Interviewer: The target is a rhodanese-like domain-containing protein from Methanocella sp. CWC-04: MYEQKLRSINTNQLRDRLNRKDKPHLLIDVREVEAFDKGHIPGAISLFDPEIMSLAKDMDKNMDIIVYATGTPTHTKMCDDAARRFMDMKFKNVWSFEEGLEGWINAGNRVDRSERRMT

The starting antibody Fv, numbered sequentially along each chain, is: VH: EVKLEESGGGLVQPGGSMKLSCVASGFGFILNAINWVRQSPEKGLEWVAEIEFLVRSIVTYYAESVKGRFTISSDKSKRSVYLQMNNLRAEDTGIYFCSLTNKYYNYWGQGTLVTVSS VL: QAVVTQESALTTSPGETVTLTCRSSTGAVTDDHYANWVQEKPDHLFTGLIGGTAFRNPGVPARFSGSLIGDKAALTITGAQTDDEAIYFCALRYGNIWVFGGGTKLTVL

Designer: All structures and binding changes here are computed predictions, not measurements.

Interviewer: Take L to D at VH position 31, S to Y at VH 57 and D to R at VL 31. VH L31 rests on target L26 and I45, VH S57 has no steady contact, and VL D31 forms a salt bridge with target K21. How does this variant compare?

Designer: It probably underperforms the start by far, and has no reliable pose. Putting charge against a hydrophobic patch and facing a lysine with arginine could both hurt, but their effects can't be separated.

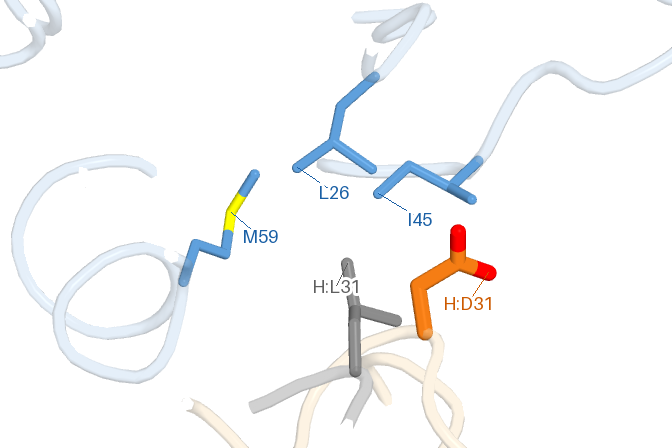
L to D at VH 31 near target L26, I45 and M59, with the old side chain gray, the new orange and target residues blue. Throughout, dashed lines are the polar contacts of just the one model drawn; the discussion ignores those that don't recur across predictions.

Interviewer: Try G to S at VH 28 and F to Y at VL 55. The glycine grazes target D58, M59 and D60, while the phenylalanine lies against K21 and P24. Would the grip loosen?

Designer: Yes, the predicted grip loosens. The pose is uncertain, so contacts can't tell us which added hydroxyl matters.

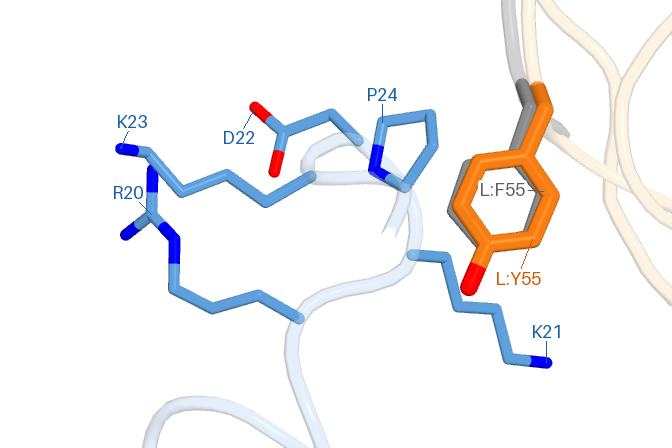
F to Y at VL 55 beside target R20 through P24.

Interviewer: What's the likely effect of G to L at VH 28, Y to K at VH 104 and F to Y at VL 55? Y104, in CDR-H3, touches target P24, H25 and M63 and hydrogen-bonds to H25's backbone.

Designer: Likely a large loss in binding, with no dependable pose. Lysine may be a poor substitute for that ring, though the other swaps could contribute.

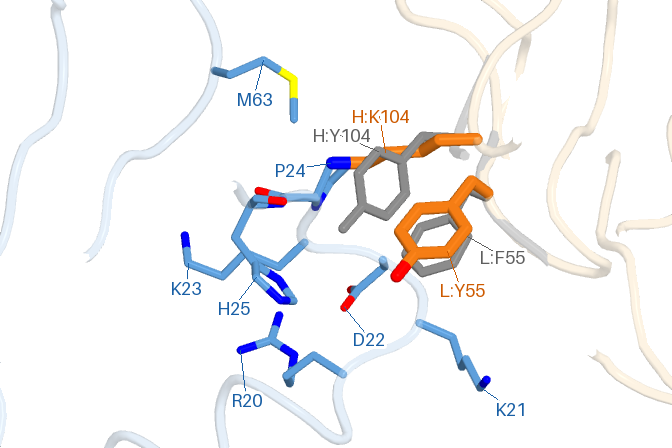
F to Y at VL 55 and Y to K at VH 104, overlaid on the baseline pose near target K21, P24, H25 and M63.

Interviewer: Would F to L at VH 29 with L to Y at VH 31 change binding? F29 hydrogen-bonds through its backbone to target D58, and L31 meets target L26 and I45.

Designer: Yes, it is predicted to bind far more weakly. No clear pose emerges. Tyrosine might crowd the hydrophobic patch, or losing phenylalanine might reshape CDR-H1.

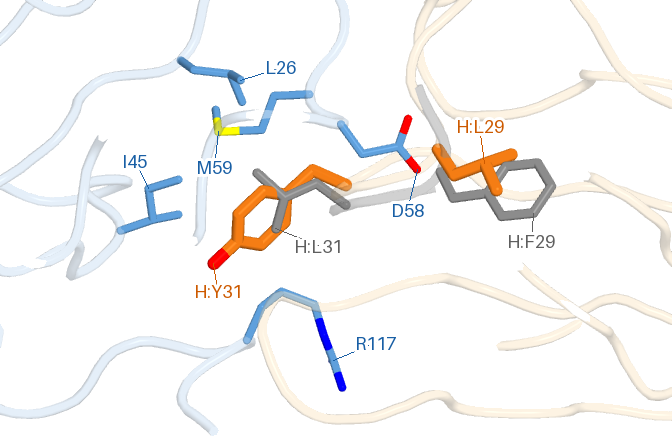
L to Y at VH 31 and F to L at VH 29 near target L26, I45, D58 and M59.

Interviewer: Evaluate I to K at VH 30 with V to W at VH 55. I30 sits against target D58 and M59, sharing a backbone hydrogen bond with D58. V55 touches target L55, in a helix.

Designer: It probably falls far below the baseline, and its placement is unresolved. One hydrophobic contact residue becomes charged and the other much bulkier, and either might spoil the fit.

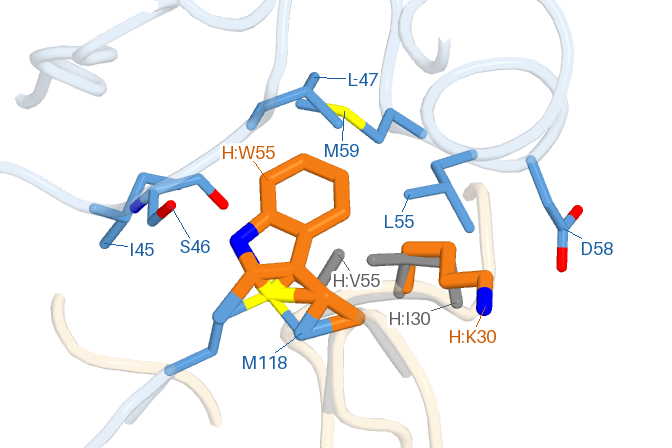
V to W at VH 55 and I to K at VH 30 near target L47, L55, D58 and M59.

Interviewer: VH E52, in CDR-H2, has no steady target contact. Would E to Q at position 52 cost any grip?

Designer: Yes, the modelled grip loosens greatly, leaving no trustworthy pose. Contacts don't explain this. The glutamate may help hold the antibody's own loops in shape.

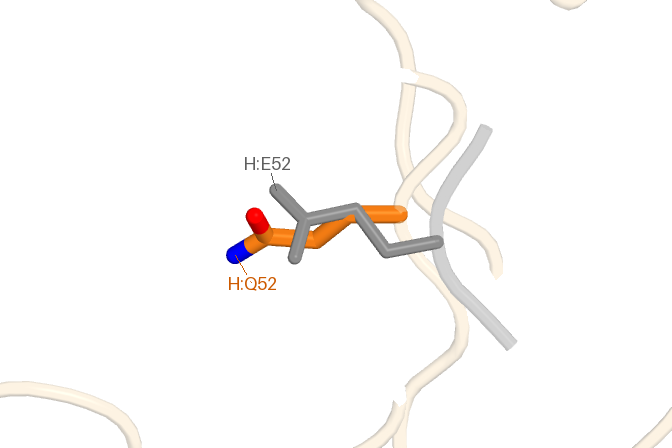
E to Q at VH 52, with no target residue close enough to draw.

Interviewer: What should we expect from G to S at VH 28 alone, where glycine brushes target D58 through D60?

Designer: Likely a loss in binding, again without a settled pose. So this swap could account for the earlier loss alongside VL Y55. Serine and leucine both appear in weaker variants, suggesting the loop needs glycine's small size or backbone freedom.

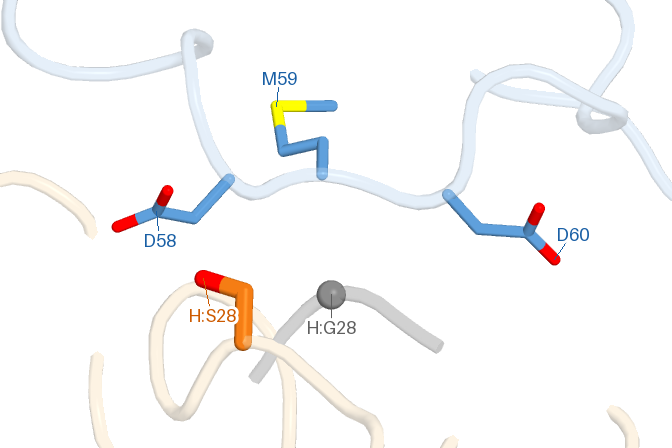
G to S at VH 28 beside target D58, M59 and D60.

Interviewer: Would I to N at VH 30, I to S at VH 58 and F to W at VL 55 bind any differently? I30 contacts target D58 and M59, VH I58 has no steady partner, and F55 meets target K21 and P24.

Designer: Yes, far more weakly in the prediction, with no reliable pose. Both polar replacements for I30 appear in weaker variants, which hints at a hydrophobic preference, but neither is isolated.

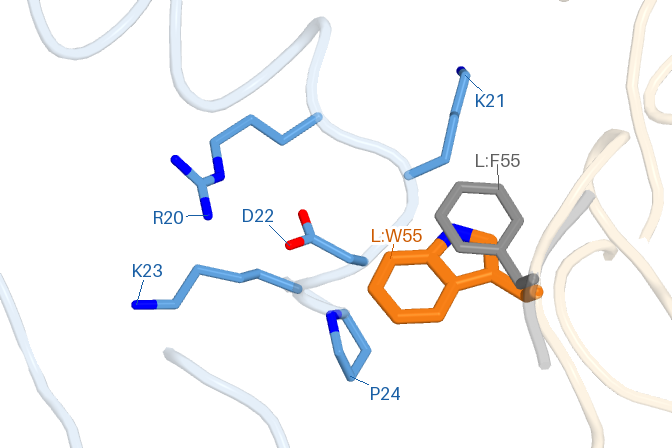
F to W at VL 55 beside target R20 through P24.

Interviewer: How does F to I at VL 55 compare on its own, replacing the CDR-L2 ring against target K21 and P24?

Designer: It probably underperforms the baseline by a wide margin. The pose is unclear, but a branched side chain may fit this target loop poorly, however hydrophobic it is.

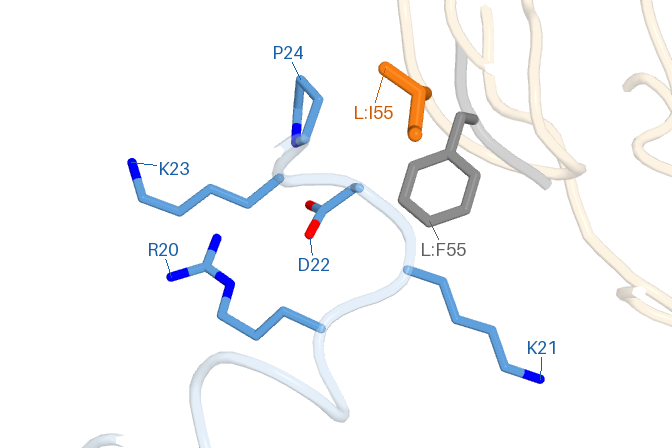
F to I at VL 55 beside target R20 through P24.

Interviewer: Consider N to Y at VH 32 and R to Y at VH 56. N32 has no steady contact, and R56 forms a salt bridge with target E51. Would the grip loosen?

Designer: No, the predicted grip tightens, and this becomes the baseline. Y32 rests on target D60 and hydrogen-bonds to it. Y56 lies against target L47, E51 and L55, hydrogen-bonding to E51 and the F48 backbone. VH V55 also reaches L47, while VH F29 loses a hydrogen bond to D58. Tyrosine plausibly suits these sites by combining a packing surface with a polar tip, though the two swaps share the credit.

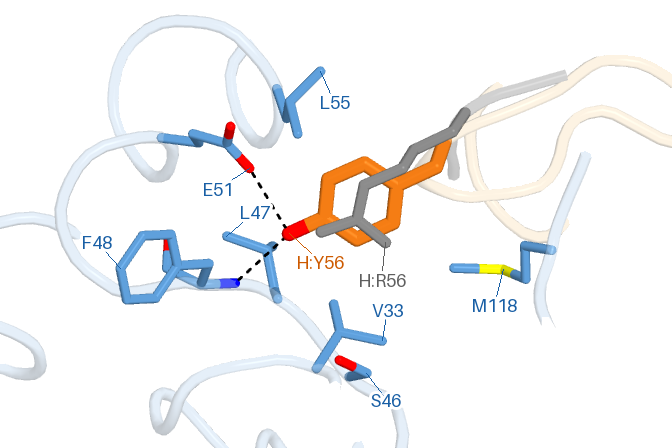
R to Y at VH 56 among target V33, S46, L47, F48, E51 and L55.

Interviewer: With both tyrosines in place, what's the likely effect of L to V at VH 31, the residue against target L26 and I45?

Designer: Likely a gain in binding, so valine is carried forward. It keeps I45, leaves L26 and meets target T119. The pose shifts: VH Y56 adds target V33 and S46, and VH Y104 packs against H25, while VH F29 and I30 lose their backbone bonds to D58. A smaller hydrophobic residue may let the other loops settle better.

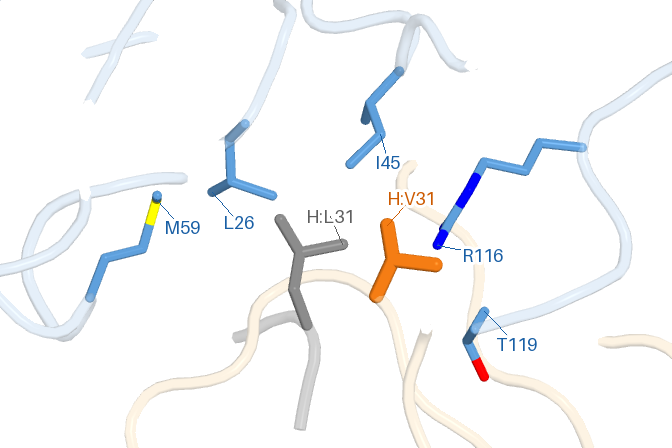
L to V at VH 31 near target L26, I45, M59 and T119.

Interviewer: Would F to G at VL 55, removing the ring against target K21 and P24, alter binding?

Designer: Yes, the computed binding is far weaker, so phenylalanine stays. Glycine only grazes K21 and the pose moves. VH V55 and Y56 pick up target I52, and VL D31 packs against K21, but Y56 loses E51 and L55. In this setting, the ring seems to steady the whole interface.

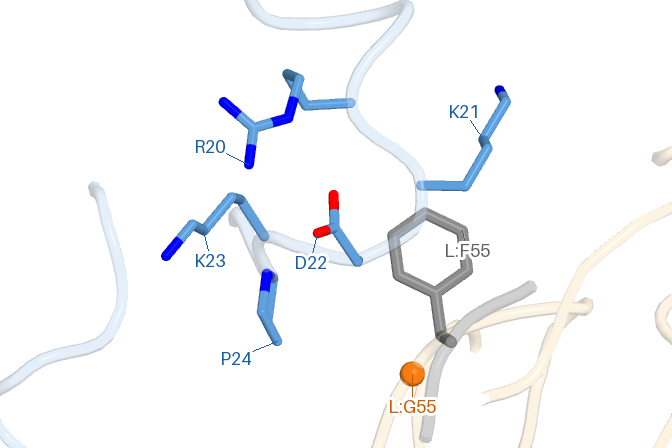
F to G at VL 55 beside target R20 through P24.

Interviewer: Evaluate that same F to G at VL 55 together with A to R at VH 33 and Y to W at VH 105. A33 skims target T119, and Y105 rests on target P24.

Designer: It probably outperforms the baseline, and all three swaps are kept. W105 spans target P24 and M63, G55 makes a backbone-to-backbone hydrogen bond with K21, and R33 has no steady contact. As the pose shifts, VL A54 gains target D22, VL D31 trades its K21 salt bridge for packing, and VL Y34 and W98 leave target M118. Since glycine alone is predicted to hurt, one or both VH swaps must change its setting. Tryptophan may replace the lost packing around P24, but it isn't tested separately.

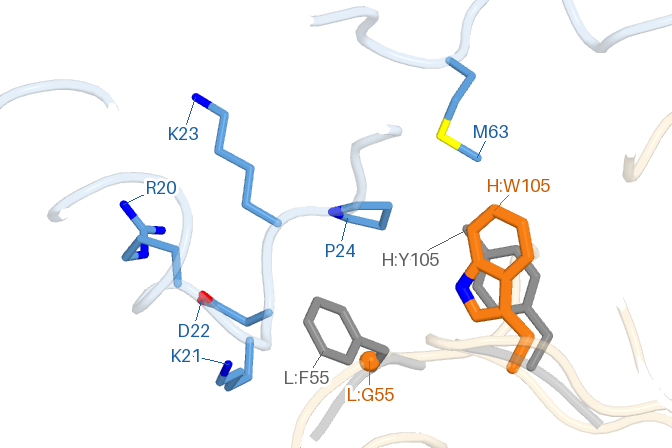
F to G at VL 55 and Y to W at VH 105 near target K21, D22, P24 and M63.

Interviewer: Take G to K at VH 28, Y to F at VH 104 and R to D at VL 93. G28 grazes target D58 and M59, Y104 packs against P24 and H25 and hydrogen-bonds to H25, and R93 has no steady contact. Would the grip loosen?

Designer: Yes, the predicted grip loosens sharply, with no dependable pose, so the baseline stands. Losing tyrosine's hydroxyl could matter, but so could replacing the glycine or reversing the VL charge.

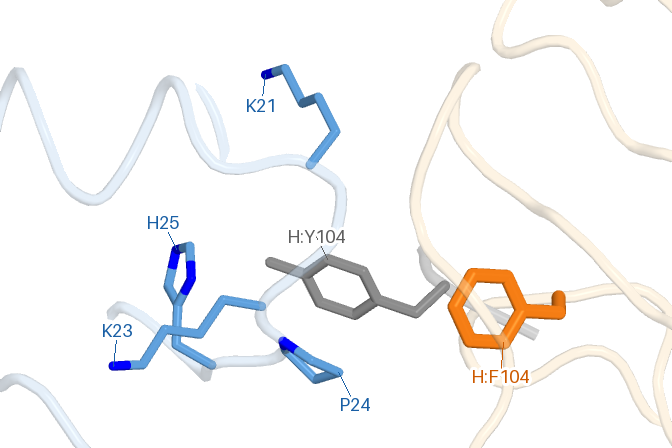
Y to F at VH 104, overlaid on the baseline pose near target K21, K23, P24 and H25.

Interviewer: Which design is best overall?

Designer: The one with VH V31, Y32, R33, Y56 and W105 plus VL G55. It has a confidently modelled interface and is predicted to bind far better than the start: VH: EVKLEESGGGLVQPGGSMKLSCVASGFGFIVYRINWVRQSPEKGLEWVAEIEFLVYSIVTYYAESVKGRFTISSDKSKRSVYLQMNNLRAEDTGIYFCSLTNKYWNYWGQGTLVTVSS VL: QAVVTQESALTTSPGETVTLTCRSSTGAVTDDHYANWVQEKPDHLFTGLIGGTAGRNPGVPARFSGSLIGDKAALTITGAQTDDEAIYFCALRYGNIWVFGGGTKLTVL

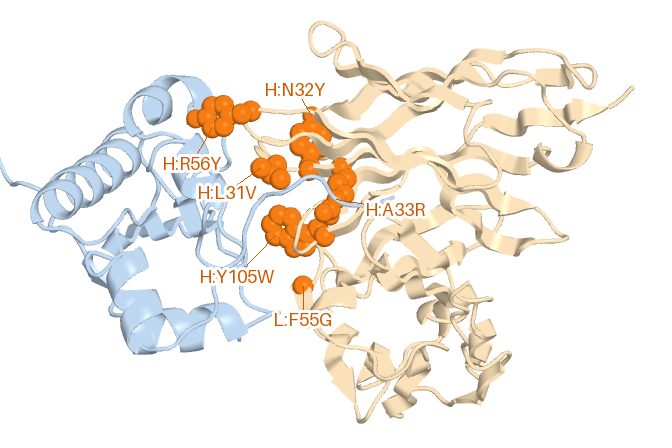
The whole final complex, target pale blue and binder pale orange, with side chains that differ from the start as orange spheres.

Interviewer: What does this target want from a binder?

Designer: The predictions favor aromatics at two sites. VH Y56 covers target V33, S46, E51 and L55 while hydrogen-bonding to E51 and the F48 backbone. VH Y104 and W105 cover target P24, H25 and M63, with Y104 hydrogen-bonding to H25. Modest hydrophobic residues suit VH 30 and 31, against target M59 and I45. VL D31, A54 and G55 meet the target's K21 loop, but that glycine is favored only alongside VH R33 and W105.

The predictions argue against serine at VH 28, glutamine at VH 52, and isoleucine or an unaccompanied glycine at VL 55. More tentatively, since these swaps come in groups, they disfavor polar residues at VH 30, charge or bulk at VH 31, and replacing VH Y104.